User: The site on UPF0235 protein GTO63_10360, from Chloroflexota, is mostly loop and strand, with many polar groups that water already satisfies. How can a minibinder compete with that water?

The target sequence: MESKPGDSISFHDRERDPSGAEEDAAVFTVRVVPRASSNVIVGMDGEMLKVKVTASPKKGEANHALVKLLAKVLGVRKNQVEILSGHTARRKVVRVEGLRKSAVLQRIHDQ

The starting binder: SYDESLLIMIAAADIYILGIENGSPDLELLKTAKYIFKSLFYYLKKQGYEEEVKEEFDEDAFNKVILQ

Modelled complex:
């Protein structure tokens, strides 16, 4: 029994098996600094992950670089990383499938 | 509040810009997103947050929503 609490109204009991991998996902806020000197996850600033990318902010280049960097650091495929909101802003909401938020934070800490 | 207004602006900009780029057929949604973005920007500008808000967006994207 992983970190899943008993909840009275969750859909997850019906949609997925209780295995952690299928139901694990992390949603967190990222602040992206484009046109930086390197592609690096700087760390957490409160609840927000600060990330630098060398890519330009134009035409989704920074978004693509962000997804690629997160996938690499977190050890997931790029299609497991999705920007939910903020495609045209520095502050973005990101979803990573296959990892709980605690696992994401640990992997960022260990990088 | 500032954070709530900014989050709504961010979502509205996504709707508008991605809709324009992808050729969305829902023109009324795009008009609404643009209107919401503009209204909240000018509200926050009157509160003294113009520079802070503009820094949250790519300049080209911001101008596309504001100027159109």
């Amino acid at each position: 029994m992983e970190s899943k609490p008993g909840d009275s109204i969750s859909f997850h009991d019906r949609e997925r098996d209780p295995s952690g991998a299928e139901e694990d996902a992390a949603v967190f806020t990222v602040r992206v600094v484009p046109r930086a000197s390197s592609n690096v996850i700087v760390g957490m600033d409160g609840e927000m992950l600060k990330v630098k990318v060398t890519a330009s902010p134009k035409k989704g280049e920074a978004n693509h670089a962000l997804v690629k960097l997160l996938a690499k650091v977190l050890g997931v495929r790029k299609n497991q990383v999705e920007i939910l909101s903020g495609h045209t802003a520095r502050r973005k909401v990101v979803r990573v499938e296959g990892l709980r938020k605690s696992a994401v934070l640990q992997r960022i800490h260990d990088q | 509040s500032y954070d709530e207004s900014l989050l709504i602006m961010i979502a509205a900009a996504d709707i508008y810009i991605l809709g324009i780029e992808n050729g969305s057929p829902d023109l009324e949604l795009l008009k609404t997103a643009k209107y919401i973005f503009k209204s909240l920007f000018y509200y926050l500008k009157k509160q003294g947050y113009e520079e802070e808000v503009k820094e949250e967006f790519d300049e080209d994207a911001f101008n596309k929503v504001i100027l159109q």

Reply: It has to replace the interactions that water gives up and fit closely enough to bury surface. The structures here are models, and every effect on binding is computed from them rather than measured. The starting binder, which has no reliable placement on the target, is the first template, the best design so far on which each mutant is built.

User: Briefly: p.Leu18Lys/p.Phe57His in the binder, and binding?

Reply: The pair is predicted to impair it, so the template stays. Hydrophobic side chains in helix 1 and a loop become polar, but neither design has a dependable pose to show which mutation matters.

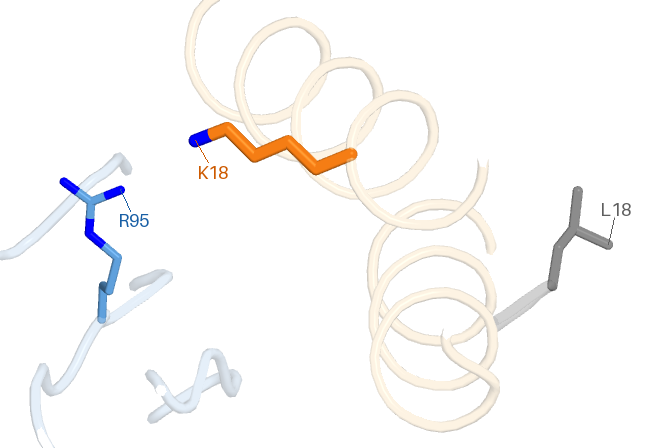
The p.Leu18Lys site near target Arg95, with the old binder laid onto the new pose, the old side chain gray, the new one orange and the target blue. Only one of the repeated predictions is pictured each time, with dashes for its possible hydrogen bonds; only those that persist from model to model count as bonds in the text.

User: What would you expect from p.Ala61Pro?

Reply: Expect roughly unchanged binding, and the same template. Proline restricts the backbone, which helix 4 seems to tolerate here, though the binder's placement remains uncertain.

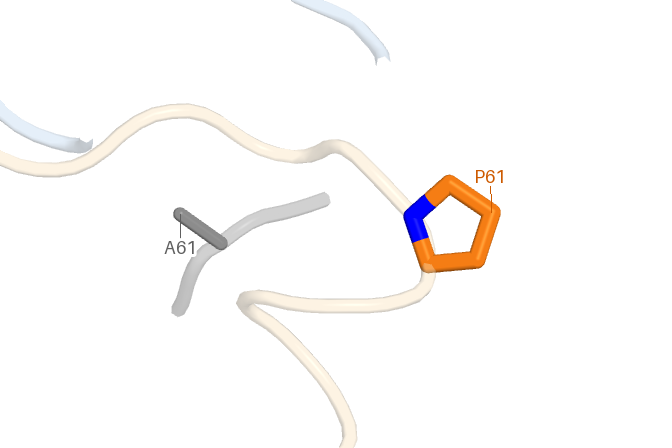
The p.Ala61Pro site, old binder overlaid on the new pose, with no target residue close enough to draw.

User: Tell me what p.Ala11Leu/p.Asp14Asn would do to binding strength, if anything.

Reply: Probably weaken it, by the prediction, so both are dropped. Helix 1 gains bulk at position 11 and loses a charge at 14, and this mutant cannot separate those effects.

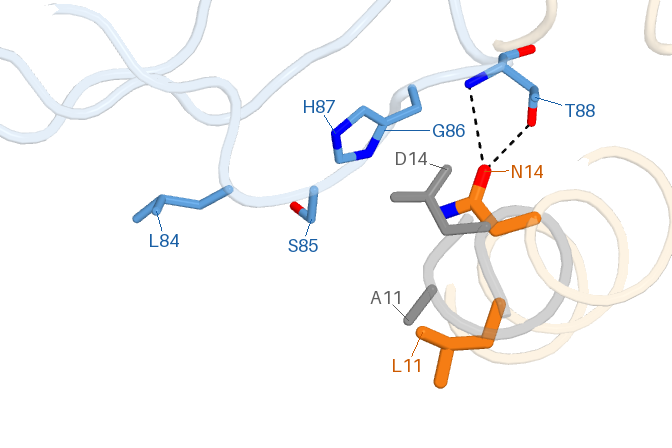
The p.Ala11Leu/p.Asp14Asn sites beside target Leu84 through Thr88.

User: And p.Asp14Ser, in short?

Reply: It impairs modelled binding, and Asp14 stays. Serine can still hydrogen bond but is shorter and neutral. Reach or charge may matter, although no trustworthy pose confirms it.

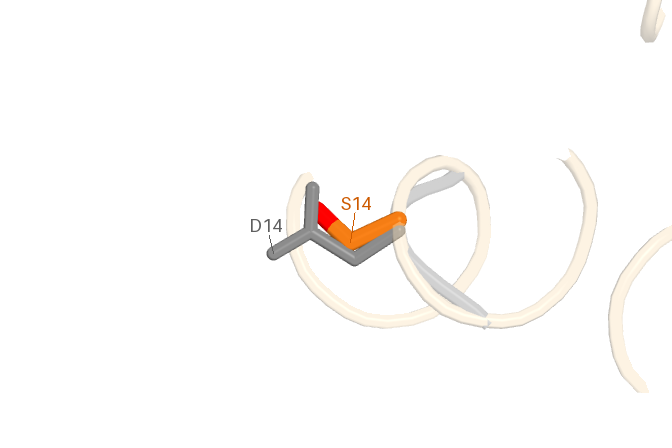
The p.Asp14Ser site, old binder overlaid on the new pose, with no target residue in drawing range.

User: What should I expect with p.Asp14Gly?

Reply: Expect weaker binding, so it is not kept. Glycine removes the carboxylate and tends to loosen a helix; either could contribute.

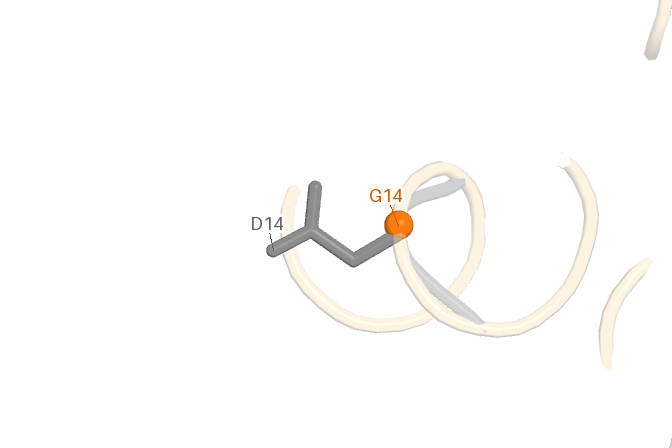
The p.Asp14Gly site, old binder overlaid on the new pose, without nearby target residues.

User: What, if anything, would p.Ala11Val do?

Reply: Probably nothing to predicted binding, and the template keeps Ala11. A slightly larger, branched side chain in helix 1 leaves the pose unresolved.

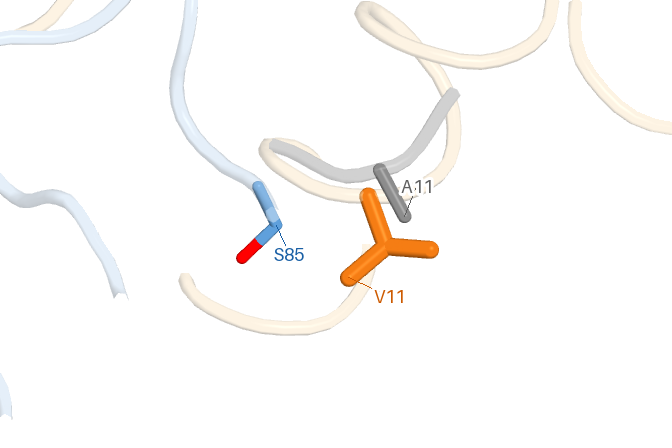
The p.Ala11Val site beside target Ser85.

User: Briefly: p.Ala13Ser and binding?

Reply: Predicted to impair it, so Ala13 remains. Serine favors helices less than alanine does, which might unsettle helix 1, but there are no reliable contacts to consult.

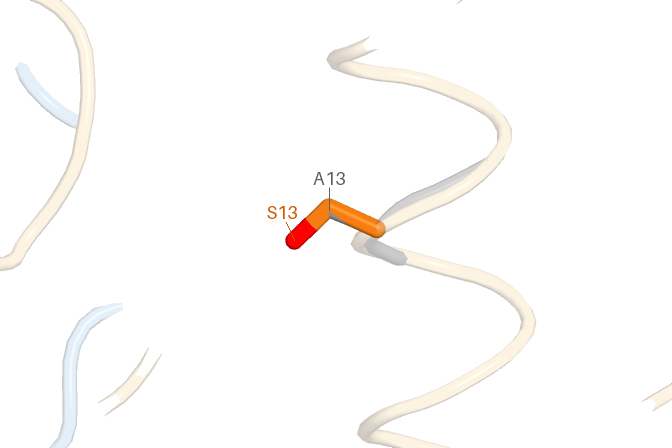
The p.Ala13Ser site, old binder overlaid on the new pose, with no target residue near enough to show.

User: What would you expect if the binder carried p.Glu56Arg?

Reply: Expect weaker binding, and no change of template. The charge at this helix 3 position turns positive. An arginine-rich site could repel it, though that is an inference without a settled pose.

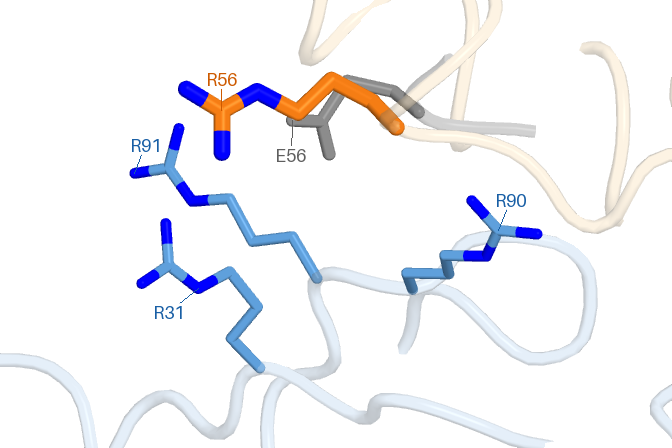
The p.Glu56Arg site with target Arg31, Arg90 and Arg91.

User: How would p.Asp14Glu affect binding strength?

Reply: Probably weaken it, according to the model, so it is set aside. Glutamate keeps the charge and adds a methylene. The pose is still uncertain, but the result suggests that charge alone is not enough at binder position 14.

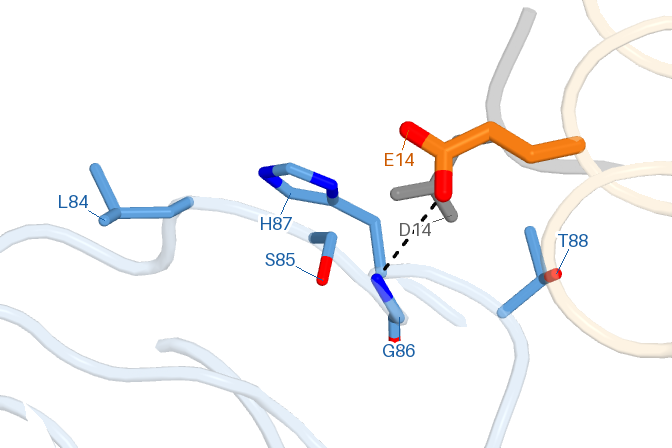
The p.Asp14Glu site beside target Leu84 through Thr88.

User: In brief, p.Asp58Glu?

Reply: It greatly improves predicted binding and becomes the template. The binder now has a credible pose, in which its loop residue Glu58 rests against target Thr88 and their backbones share a hydrogen bond. Aspartate has the same backbone, so the longer side chain may help indirectly, by letting the loop settle against the target.

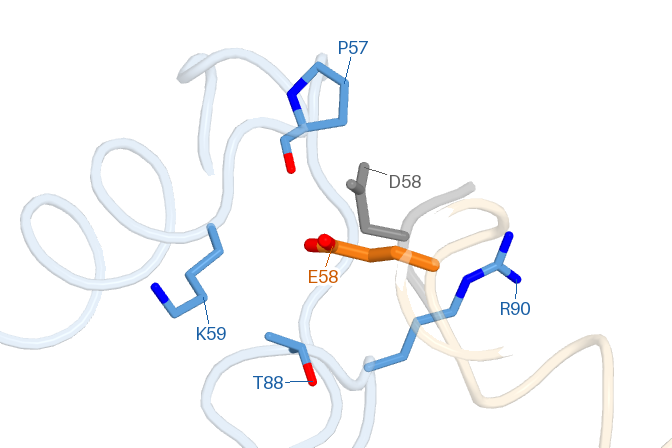
The p.Asp58Glu site with target Pro57, Lys59, Thr88 and Arg90.

User: What would you expect from p.Glu55Ser/p.Glu56Gln on that template?

Reply: Expect weaker binding; neither is carried forward. Both helix 3 positions keep their backbone hydrogen bonds with target Arg90, but neutral Gln56 loses the salt bridges that Glu56 makes with target Arg31 and Arg91. That is the likeliest cost, although the mutation at 55 also removes a negative charge.

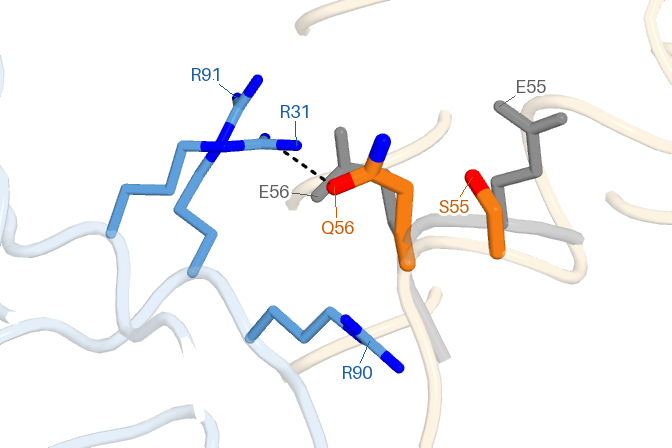
The p.Glu55Ser/p.Glu56Gln sites with target Arg31, Arg90 and Arg91.

User: Would p.Leu18Ile do anything to binding?

Reply: Probably nothing, as modelled, so Leu18 stays. Either isomer lies against target His87, suggesting that this helix 1 contact is indifferent to where the side chain branches.

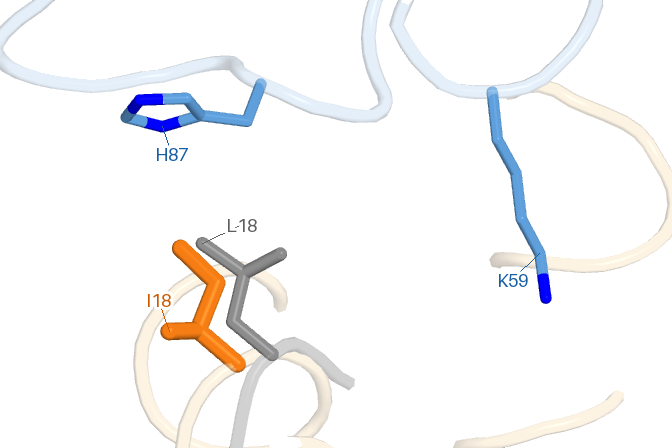
The p.Leu18Ile site with target Lys59 and His87.

User: Briefly: p.Ile17Lys and binding?

Reply: It impairs computed binding and is dropped. Binder Ile17 touches target Thr88, while lysine touches His87 as well. Binder Glu56 gains contact with target Ala89 and hydrogen bonds to the Arg90 and Arg91 backbone, but binder Leu18 loses target His87. The gains may not repay that loss and the cost of bringing a positive charge to a basic surface.

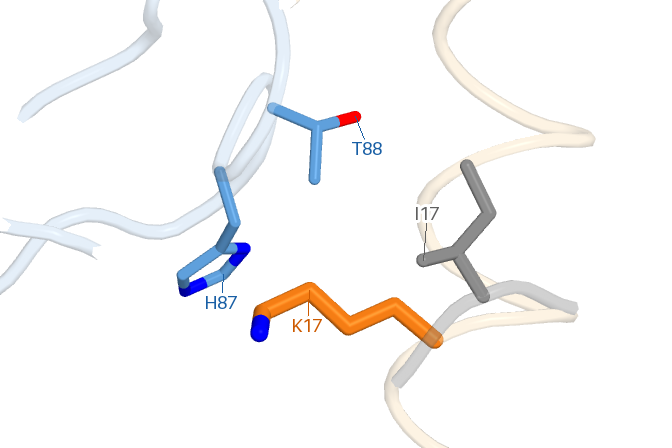
The p.Ile17Lys site with target His87 and Thr88.

User: What should I expect from p.Ile10Gln?

Reply: Expect much weaker binding, so the template holds. Ile10 in helix 1 sits against target Ala89, and with glutamine the binder no longer has a dependable pose. Burying a polar amide against a methyl group is costly, so this position probably serves as a hydrophobic anchor.

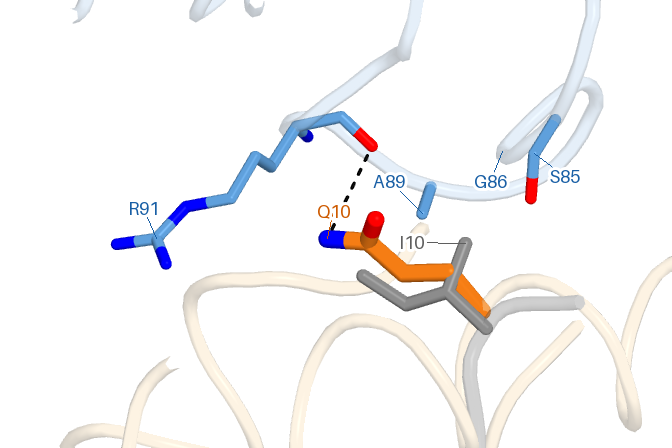
The p.Ile10Gln site with target Ser85, Gly86, Ala89 and Arg91.

User: Tell me what p.Asp3Glu/p.Glu56Asp would do.

Reply: Probably strengthen binding, by the prediction, and both enter the template. Binder position 3 keeps its salt bridge with target Arg91. The shorter Asp56 keeps the bridges to target Arg31 and Arg91 and the backbone bond with Arg90, and now also nestles against Arg91.

Target Thr88 changes partners: it leaves binder Glu58, meets binder Leu18, and hydrogen bonds through backbone and side chain to binder Asp14, which loses contact with target Ser85. Helix 1 may therefore be better seated, but neither mutation can take the credit alone.

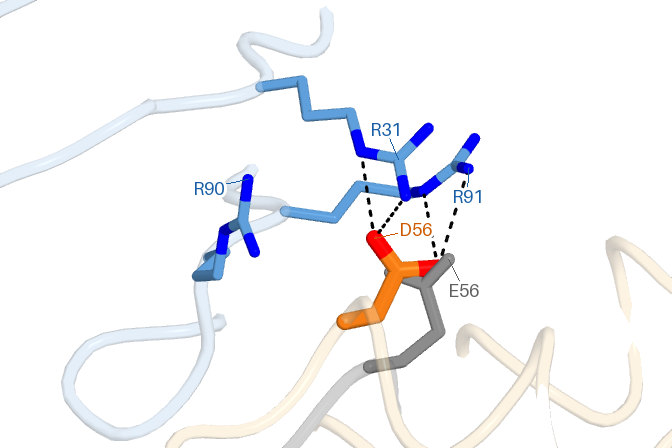
The p.Glu56Asp site with target Arg31, Arg90 and Arg91.

User: In short, p.Asp14Glu/p.Glu58Leu?

Reply: The pair severely impairs predicted binding and is discarded. In the template, Asp14 hydrogen bonds to the backbone of target Gly86, His87 and Thr88 and to the His87 and Thr88 side chains, while Glu58 touches target Pro57. The mutant has no reliable placement. A longer acid plausibly overshoots that snug loop, in keeping with p.Asp14Glu alone, though leucine at 58 may share the blame.

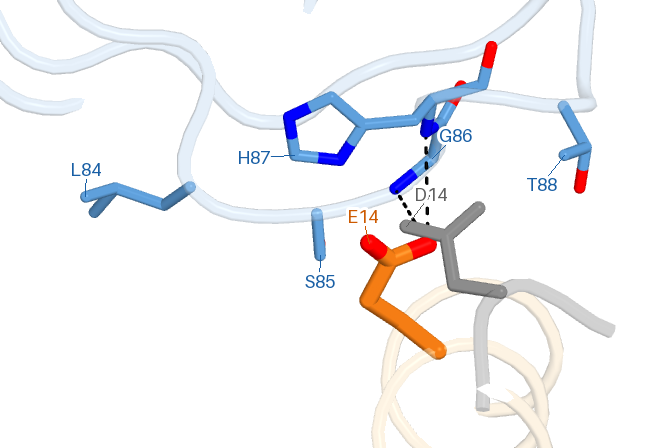
The p.Asp14Glu site with target Leu84, Ser85, Gly86, His87 and Thr88.

User: What would you expect with p.Leu6Phe/p.Ile17Val?

Reply: Expect far weaker binding, leaving the template as it is. Binder positions 6 and 17 still meet target Arg91 and Thr88 respectively, while binder Ile10 shifts from target Arg91 to Ser85 and Gly86. The contacts do not explain so large a drop. The ring may crowd its neighbors, or valine may cover too little surface.

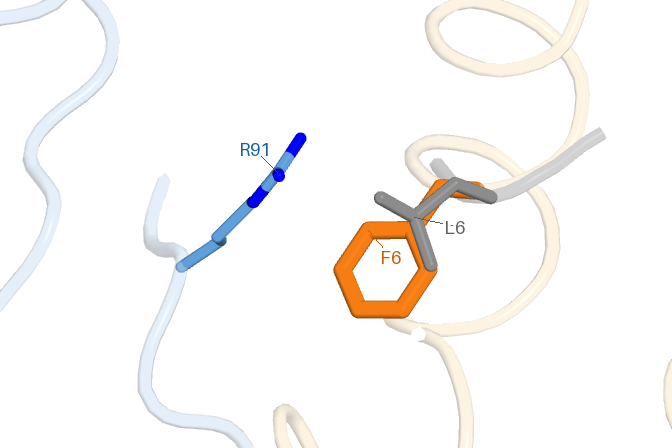
The p.Leu6Phe site beside target Arg91.

User: What would p.Leu6Ile do to binding strength, if anything?

Reply: Probably strengthen it greatly, as computed, and this mutant becomes the template. Ile6 lies against target Arg91 as leucine does. Binder Asp56 gains a backbone-to-backbone hydrogen bond with that arginine, while binder Glu55 loses its backbone bond to target Arg90. Binder Ile10 again moves from target Arg91 to Ser85 and Gly86, so that shift alone cannot explain the gain. Isoleucine's shape may fit the arginine better and let the backbones approach.

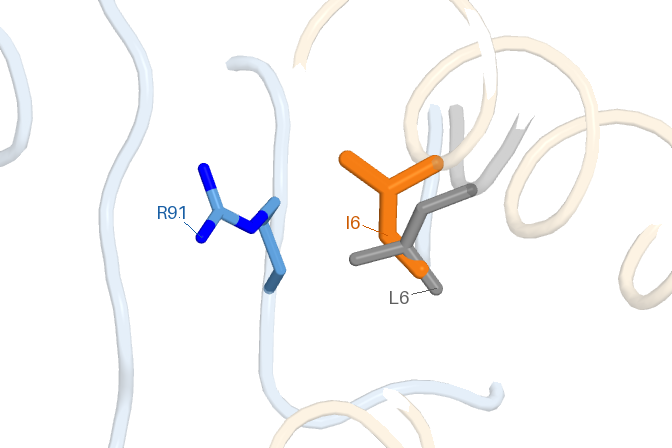
The p.Leu6Ile site beside target Arg91.

User: Briefly: p.Glu55Asp/p.Asp56Glu and binding?

Reply: Predicted to impair it sharply, so neither is kept. Binder Glu55 only grazes target Arg31 and Arg90, whereas Asp55 makes a backbone hydrogen bond to Arg90. Binder Glu56 retains the salt bridges but bonds to the target Arg91 backbone through its side chain instead of its own backbone.

Binder Ile6 loses target Arg91, and binder Ile10 returns to it from Ser85 and Gly86. Binder Asp14 regains target Ser85, and binder Glu58 its backbone bond with target Thr88. Net charge is unchanged, so geometry is the likely cause, with neither mutation isolated.

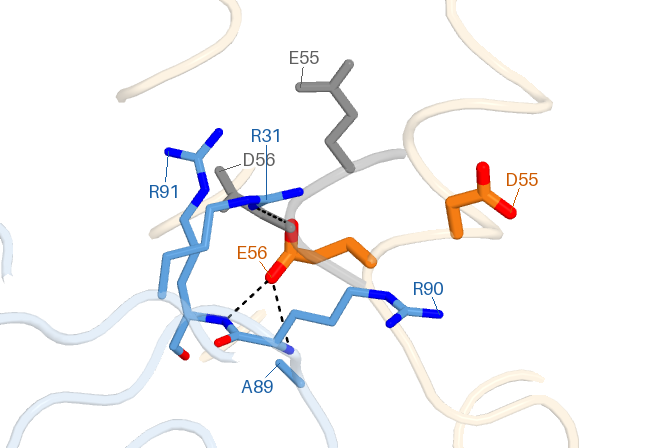
The p.Glu55Asp/p.Asp56Glu sites with target Arg31, Ala89, Arg90 and Arg91.

User: Which design comes out best overall?

Reply: The one carrying p.Asp3Glu/p.Leu6Ile/p.Glu56Asp/p.Asp58Glu, with a confidently modelled interface and far better predicted binding than the start.

Its sequence: SYEESILIMIAAADIYILGIENGSPDLELLKTAKYIFKSLFYYLKKQGYEEEVKEDFEEDAFNKVILQ

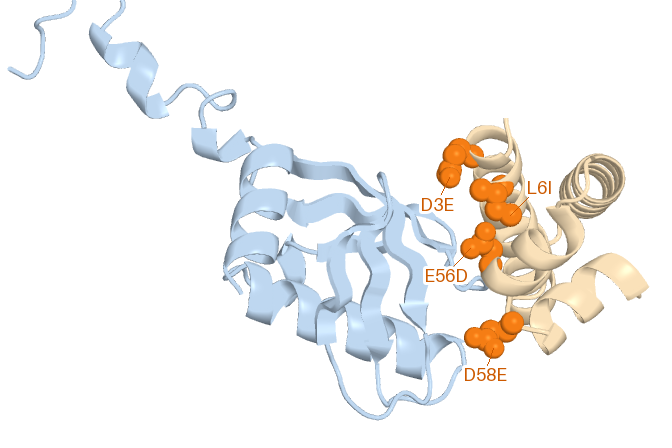
The final complex, with the target pale blue, the binder pale orange and side chains that differ from the start as orange spheres.

User: What does this target want from a binder?

Reply: The predictions favor precisely placed acids alongside aliphatic side chains. Binder Asp14 hydrogen bonds into the target loop from Gly86 to Thr88. Around it on helix 1, Ile6 meets target Arg91, Ile10 covers target Ser85, Gly86 and Ala89, Ile17 touches target Thr88, and Leu18 lies on target His87 and Thr88. Isoleucine serves about equally at 18 in an earlier template.

The target's basic residues pair with binder acids: Asp56 with target Arg31 and Arg91, supported by backbone hydrogen bonds, and Glu58 with target Arg90. Binder Glu21 also bridges to target Lys59, and binder Phe57 rests on target Ala89, though no mutant isolates either contribution.

The predictions argue against replacing binder Asp14, putting polar residues at 10 or 17, or giving up the negative charge at 56. Above all, they favor attention to length and branching: aspartate at 14 and probably 56, glutamate at 58, and isoleucine rather than leucine at 6.